Reshaping a nanobody against an AbiV family protein

A tyrosine sits amid a helical patch of hydrophobic and charged side chains on our target, an AbiV family abortive infection protein from Bacillales. Every structure and every effect on binding described here comes from computation rather than measurement.

Target sequence: MDTKIVYRTDELENAIDYLEQAACYYVDSHSKHRFKWLMIALHGALYGFGVLAIKGSNASATVYKPINSKRLRGLREQVAKYHNESDERYIDMFIQPEHGKLLAIYDVLDKCQDESYMIRFVNSKVLVITEDQRTAIGKMIEFRNQFAHFKPSLYAITGDYNKDIVIPVIKVISELALESNNVMYYEVEQKDRVEKAFYKILKHE

Starting nanobody: QLQLVESGGGLVQAGGSMRLSCAASRNIPLNVMGWHRQAPGKQRELVAKILGGSTDYADSVKGRFTISRDNTKNTVYLQMNSLKVEDTAVYYCAAASLRRFEYYWGQGTQVTVSS

Modelled complex:
């Protein structure tokens, strides 16, 4: 029986969608929860374009943490049982980097600033983060984590968070997506969507 | 700082044609270039823009106006055909650098369409 696909996405589409959502919330002055959704969308976009930039042609292991010894032992037991196999070399052939945990956002950003991951082609560039941008990223991650983890707290935000948080983070994402030459766009439409999202934010002010 | 300089405006009869040009004072990458206009007593409106591989036109000018650019000179053009009196406005060049995250405006050039 042929099953209809009802939803399809990948890492590139997911990153572009996060950026497009950030642009939509940025221009939506009437949204009651604008700040919350901006923090979530910026975090997703920064992480996504960071992953895309460091992955490039590198092995999938690049975006995963090493599998710790406790987890590895558990995986070996599962594989041995499933395959009825006791040879560790054969069992280890079924253990893949994807069985580990994904890198945290700060680990991704560290790799984005590391030549060994980011200098692959003549025009490739490492990410350069200014001190103001580093501060903005830290604030964005903190707020996103508070919202995502349902911390019991009252939030009251004062000041110009567009200037202090949103725009500095957007500039870092733009450098990854448009300047690093490490993000691969398979269709002209994909890069056009990225540029349109940044333009929407910039035009708004 | 980057400045945008418009040229080519003036007086034209209805049904006529006119070409506007706009050049950037520096040769830096500009991701978006385009034209806006403001008629007396009206808000400034987008006329046409080029962003990446796509063009966008206001409904009121589709089929009559053509935007083009010369990336080697950071110059954008607006070819205006079948001009109407309603096209009378100050036309402003606009551009954006997504790398610098900066938006630039020209000083404007008057286009007057007489009946």
């Amino acid at each position: 029986m042929d099953t209809k696909i009802v939803y399809r996405t990948d890492e590139l589409e997911n990153a572009i969608d996060y950026l497009e959502q950030a642009a939509c919330y940025y221009v939506d002055s009437h949204s009651k929860h604008r700040f919350k959704w901006l923090m979530i969308a910026l975090h997703g976009a920064l992480y996504g374009f960071g992953v895309l930039a460091i992955k490039g042609s590198n092995a999938s292991a690049t975006v995963y943490k090493p599998i710790n010894s406790k987890r590895l032992r558990g995986l070996r037991e599962q594989v041995a049982k499933y395959h009825n196999e006791s040879d560790e070399r054969y069992i280890d052939m079924f253990i893949q980097p994807e069985h580990g945990k994904l890198l945290a956002i700060y680990d991704v950003l560290d790799k984005c600033q590391d030549e060994s991951y980011m200098i692959r082609f003549v025009n490739s560039k490492v990410l350069v983060i200014t001190e103001d941008q580093r501060t903005a990223i830290g604030k964005m991650i903190e707020f996103r984590n508070q919202f995502a983890h349902f911390k019991p707290s009252l939030y009251a935000i004062t000041g110009d968070y567009n200037k202090d948080i949103v725009i500095p983070v957007i500039k870092v994402i733009s450098e990854l997506a448009l300047e690093s030459n490490n993000v691969m766009y398979y269709e002209v439409e994909q890069k056009d969507r990225v540029e349109k999202a940044f333009y929407k934010i910039l035009k708004h002010e | 700082q980057l400045q945008l300089v418009e040229s080519g405006g003036g007086l034209v009869q209805a049904g006529g044609s006119m070409r506007l040009s706009c050049a950037a004072s520096r040769n830096i990458p500009l991701n978006v270039m385009g034209w806006h206009r403001q008629a007396p007593g009206k808000q400034r409106e987008l006329v046409a823009k080029i962003l990446g591989g796509s063009t966008d036109y206001a409904d009121s000018v589709k089929g009559r106006f053509t935007i083009s650019r010369d990336n080697t000179k950071n110059t954008v053009y607006l070819q205006m055909n079948s001009l109407k009196v309603e096209d009378t406005a100050v036309y402003y060049c606009a551009a954006a650098s997504l790398r610098r995250f900066e938006y630039y405006w020209g000083q404007g050039t008057q286009v007057t369409v007489s009946s």

Numbering runs sequentially along each chain, so residues named here up to 103 are the nanobody's, and those from 125 onward are the target's. The tyrosine is Y199, and all three binding loops initially touch it: CDR1 through V32, CDR2 through K49 and L51, and CDR3 through A96, L98 and Y103.

Problem 1. The backbone of G53 hydrogen-bonds to target D192, while Y103 leans on Y199 and hydrogen-bonds to it. What do G53->T and Y103->E do?

Solution. The mutant ranks better and becomes the best design so far. T53 keeps the backbone bond, adds a side-chain hydrogen bond to D192 and touches V188. E103 trades Y199 for a salt bridge with K203. Either polar pairing could explain the gain.

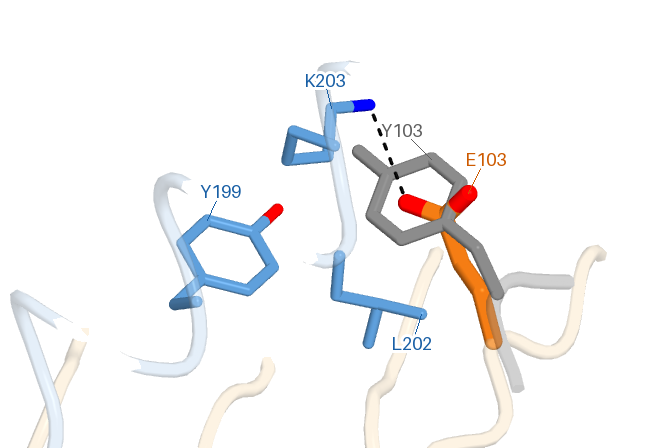
Y103->E, with the old side chain gray, the new one orange, and target Y199, L202 and K203 blue. Here and below, any dashes link polar atoms that lie close in one sampled model; the text goes by what most predictions agree on, which may be fewer bonds.

Problem 2. L51 rests against E195, K196 and Y199, while R99 forms a salt bridge with E179, as E103 does with K203. How do L51->Y, R99->H and E103->V fare?

Solution. They rank far worse, with no reliable model of the complex. Lost charge pairs or crowding at 51 may be responsible.

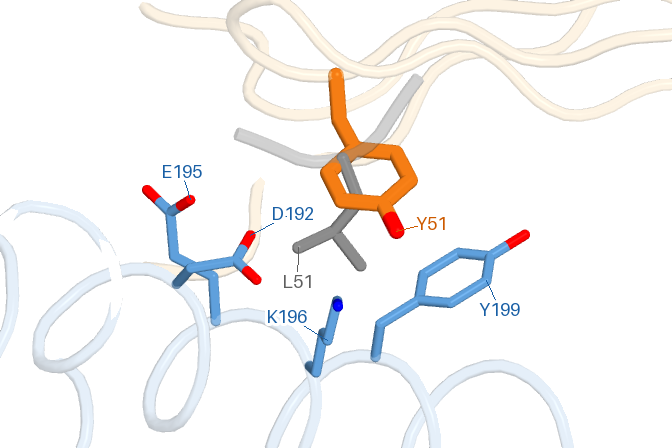
L51->Y beside target E195, K196 and Y199.

Problem 3. N31 hydrogen-bonds to E195, which L51 also touches. What about N31->Y with L51->Y?

Solution. This mutant ranks far worse, and its placement is uncertain. The rings may be too bulky around E195, though neither is tested alone.

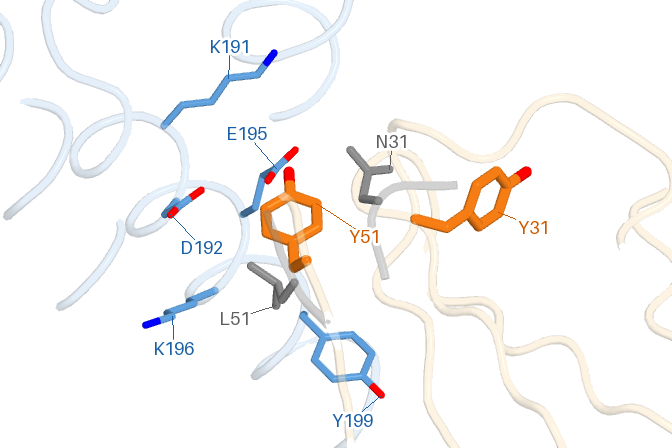
N31->Y and L51->Y overlaid on the earlier pose, near target E195, K196 and Y199.

Problem 4. V32 touches Y199, and F101 nestles among I167, I170, K171, I201 and L202. What follows from V32->I and F101->I?

Solution. The design ranks far worse and cannot be docked with confidence. Both positions remain hydrophobic, which suggests that shape matters at one or both.

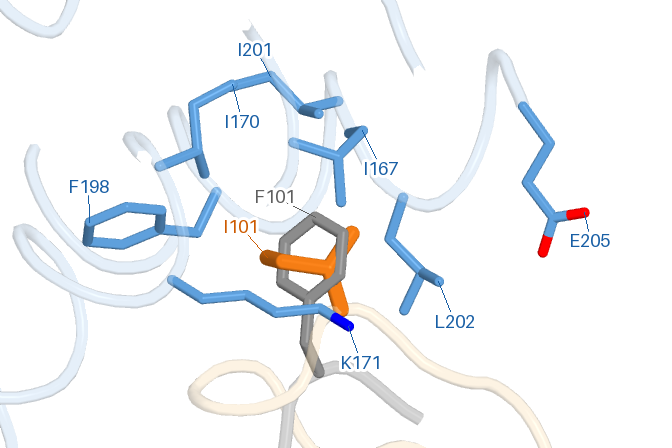
F101->I among target I167, I170, I201 and L202.

Problem 5. G52 grazes D192 and E195, and A96 lies against Y199. What if we make G52->N and A96->M?

Solution. The pair ranks far worse, leaving no dependable contacts to inspect. Both mutations enlarge small residues, and glycine may also allow a backbone turn that other residues strain.

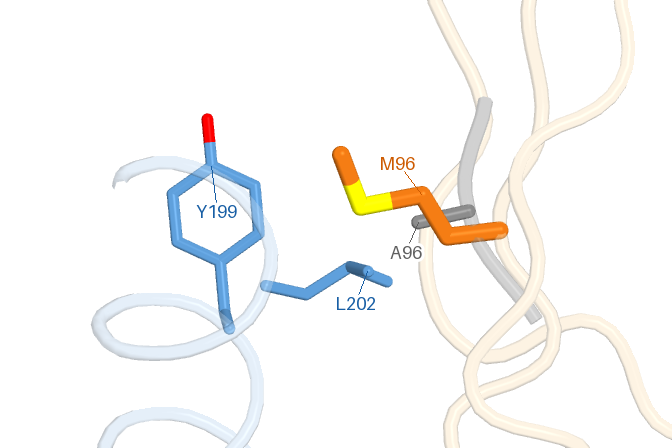
A96->M beside target Y199 and L202.

Problem 6. N31 bonds to E195, and E103 pairs with K203. Where do N31->S and E103->T land?

Solution. They rank far worse, without a trustworthy structure. These shorter side chains may fall short of their partners, and threonine has no charge to offer K203.

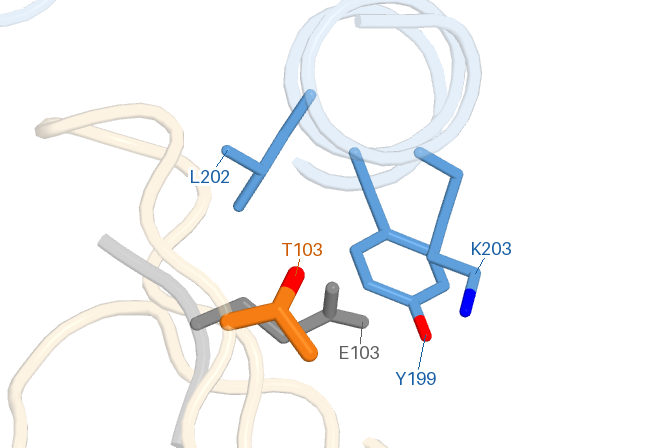
E103->T overlaid on the earlier pose, near target Y199, L202 and K203.

Problem 7. S54 hydrogen-bonds to K196, and A96 touches Y199. How does S54->E combine with A96->M?

Solution. The mutant ranks worse. E54 forms a salt bridge with K196 but approaches the negative D192. M96 reaches Y199, L202 and K203, while L98 loses touch with L178. Repulsion or disturbed packing may outweigh the added contacts.

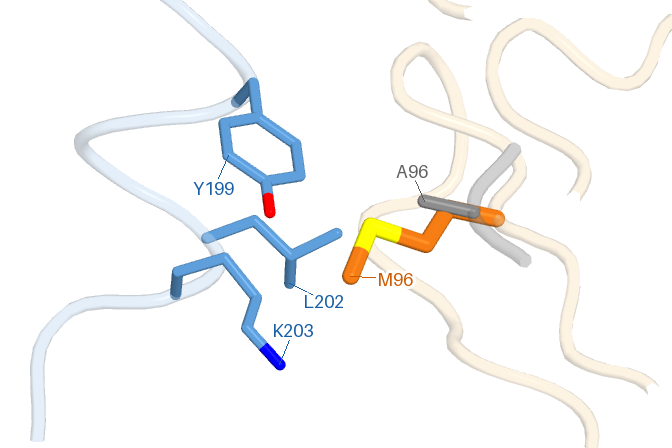
A96->M beside target Y199, L202 and K203.

Problem 8. In CDR2, L51 meets E195, K196 and Y199, G52 skims D192 and E195, and T53 engages V188 and D192. What happens with L51->E, G52->V and T53->F?

Solution. The result ranks far worse, and its binding mode is unresolved. Plausible costs include an acid beside E195, lost glycine flexibility and a ring that cannot hydrogen-bond to D192.

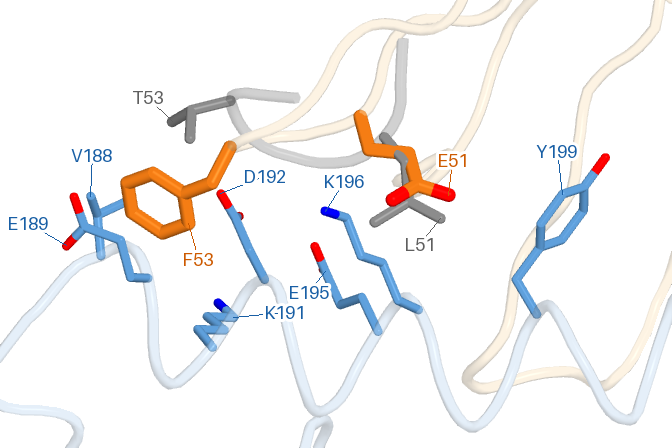
L51->E and T53->F overlaid on the earlier pose, near target V188, D192, E195 and Y199.

Problem 9. L98 tucks against L178, E195, F198 and Y199, with a backbone hydrogen bond to S174, while E102 only brushes L202. What do you expect of L98->R and E102->Y?

Solution. Together they rank far worse. No convincing complex emerges, but placing a charge in largely hydrophobic surroundings is a likely penalty.

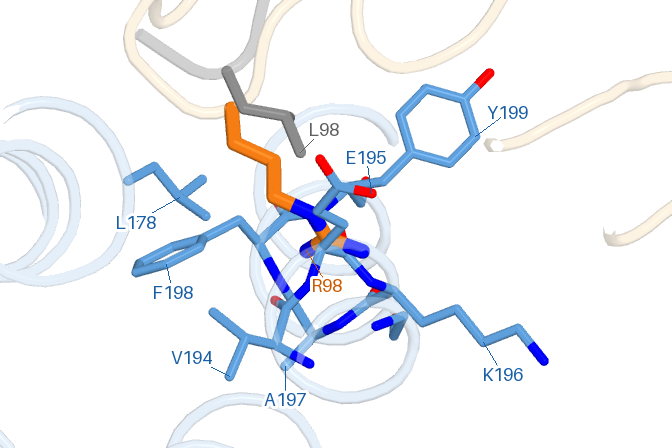
L98->R overlaid on the earlier pose, near target L178, F198 and Y199.

Problem 10. R99 pairs with E179 but lies near the positive K125, and F101 occupies the patch around I170. How do R99->N and F101->V compare with the best design so far?

Solution. They rank far worse, with no settled pose. Valine may be too small for that patch, although the removed salt bridge clouds the comparison.

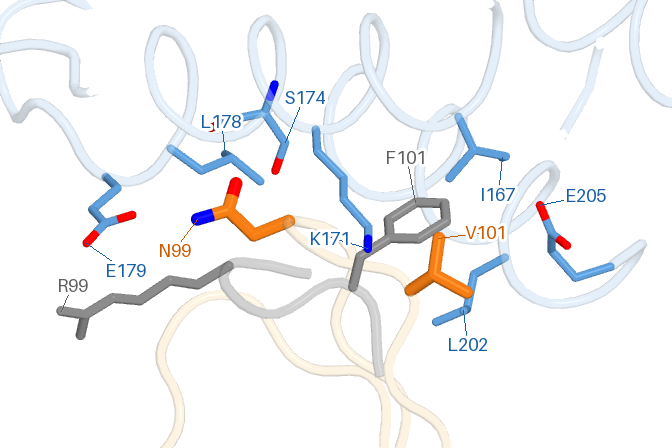
R99->N and F101->V overlaid on the earlier pose, near target I167, K171, E179 and L202.

Problem 11. G52 lightly contacts D192 and E195, and L98 lies against L178, F198 and Y199. What comes of G52->R with L98->H?

Solution. This mutant ranks far worse and cannot be placed reliably. Polar histidine may suit leucine's niche poorly, or arginine may crowd CDR2.

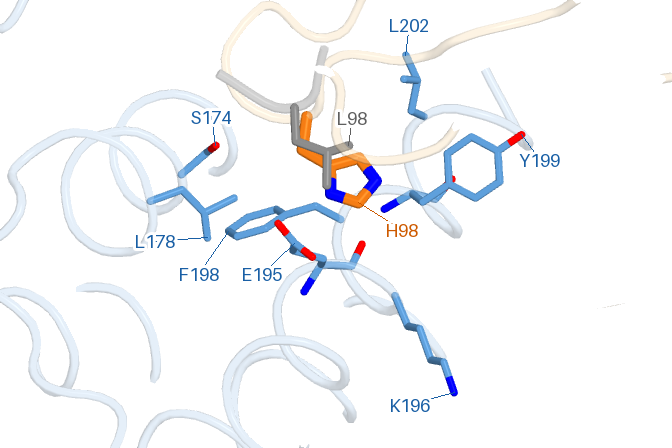
L98->H overlaid on the earlier pose, near target L178, F198 and Y199.

Problem 12. T55 has no lasting contact with the target, and R99 bridges to E179 close to K125. What is the effect of T55->I and R99->N?

Solution. The mutant ranks better, and both mutations are carried forward. I55 still makes no steady contact, and N99 only grazes S174, L178 and E179. Relief of repulsion from K125 may help, though an indirect effect of I55 is possible. In hindsight, F101->V looks the likelier cause of the drop in Problem 10.

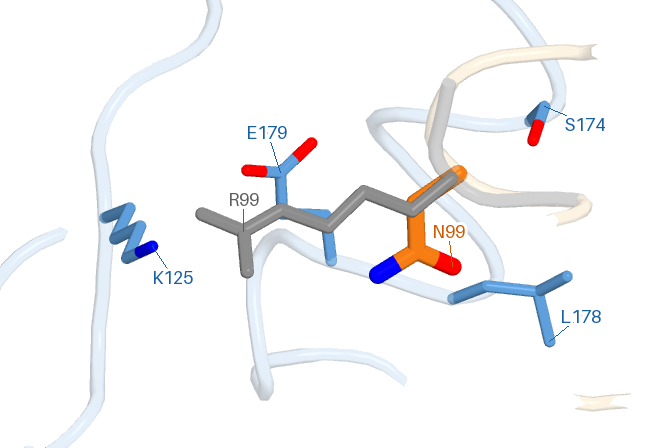
R99->N beside target K125, S174, L178 and E179.

Problem 13. N31 bonds to E195, and L51 spans E195, K196 and Y199. What about N31->K and L51->N?

Solution. The design ranks far worse, with no credible docked structure. Lysine might attract E195, but any such benefit may be swamped by losing leucine's nonpolar surface.

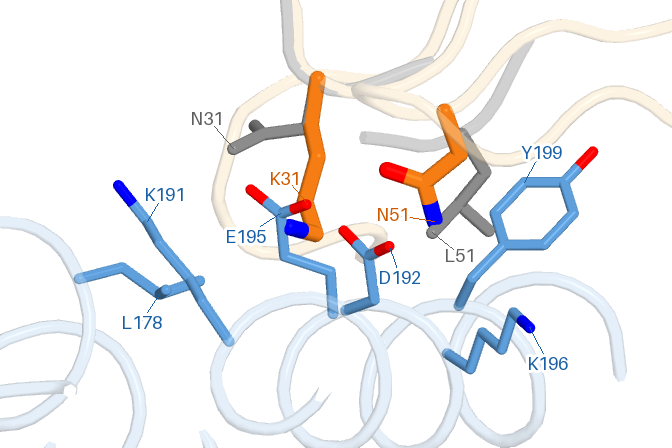
N31->K and L51->N overlaid on the earlier pose, near target E195, K196 and Y199.

Problem 14. N31 hydrogen-bonds to E195, T53 touches V188 and bonds to D192, and S97 has no regular partner. How do N31->Q, T53->R and S97->N fare?

Solution. They rank better, giving a new best design so far. R53 stays against V188 and forms salt bridges with E189 and D192, Q31 rests on E195, and N97 has no steady contact. N99 settles against L178 and E179 and takes over the backbone bond to S174 from L98, while L51 leaves E195 and A96 leaves Y199. Matching arginine to an acidic patch is a plausible reason, but no mutation is isolated.

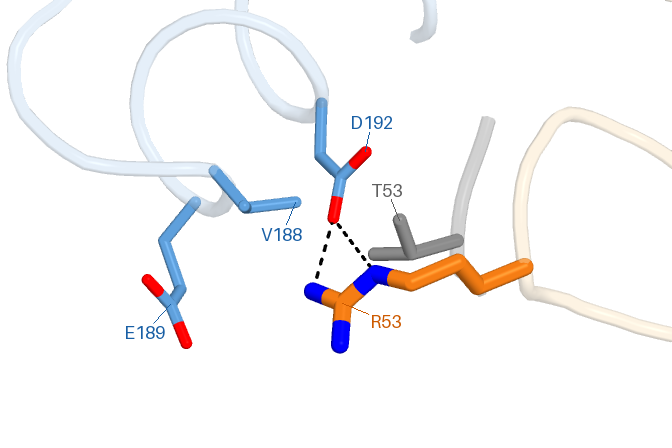
T53->R beside target V188, E189 and D192.

Problem 15. L51 now touches K196 and Y199, and F101 contacts I167, I170, K171, F198, I201 and L202. What do L51->M and F101->I bring?

Solution. The mutant ranks worse. M51 adds E195, and R100 gains a salt bridge with E179. I101 picks up S174 but loses I167 and I201, suggesting that it fills the hydrophobic patch less fully than the ring, though methionine may share the cost.

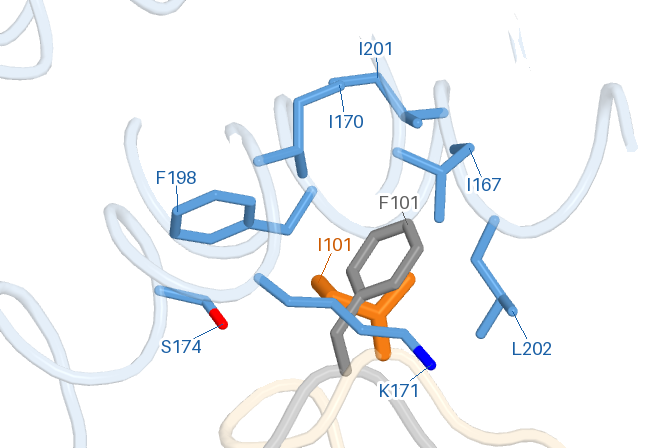
F101->I among target I167, I170, F198, I201 and L202.

The best design overall is the mutant of Problem 14, which differs from the start by N31->Q, G53->R, T55->I, S97->N, R99->N and Y103->E. It ranks far better than the starting nanobody, and its interface is predicted with moderate confidence.

Final nanobody: QLQLVESGGGLVQAGGSMRLSCAASRNIPLQVMGWHRQAPGKQRELVAKILGRSIDYADSVKGRFTISRDNTKNTVYLQMNSLKVEDTAVYYCAAANLNRFEEYWGQGTQVTVSS

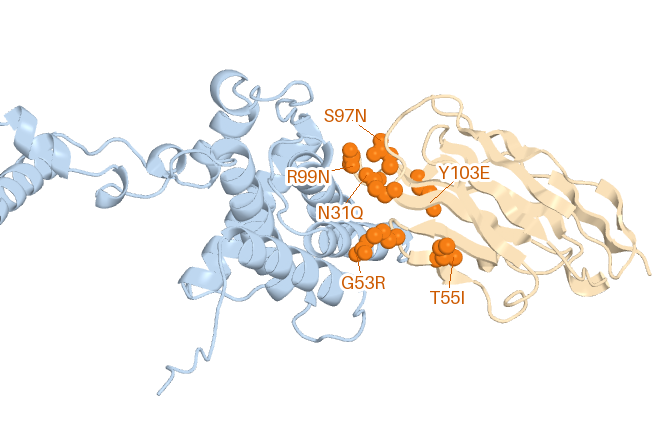
The whole final complex, with the target pale blue, the nanobody pale orange and side chains that differ from the start as orange spheres.

What, then, does this target want? The predictions favor a hydrophobic core, with phenylalanine at 101 reaching I167, I170, I201 and L202, leucine at 98 against F198 and Y199, and V32, K49 and L51 gathered around Y199. At the rim they favor complementary polar groups: arginine at 53 for E189 and D192, R100 for E175, glutamate at 103 for K203, and neutral amides at 31 and 99 for E195 and E179.

They disfavor designs that put smaller branched residues at 101, charged or polar residues at 98, or methionine at 96, as well as those that replace L51 or G52 or remove the charge at 103. A new charge also deserves a check for like-charged neighbors such as D192 or K125. Because every mutant combines mutations, each preference at a single position remains an inference.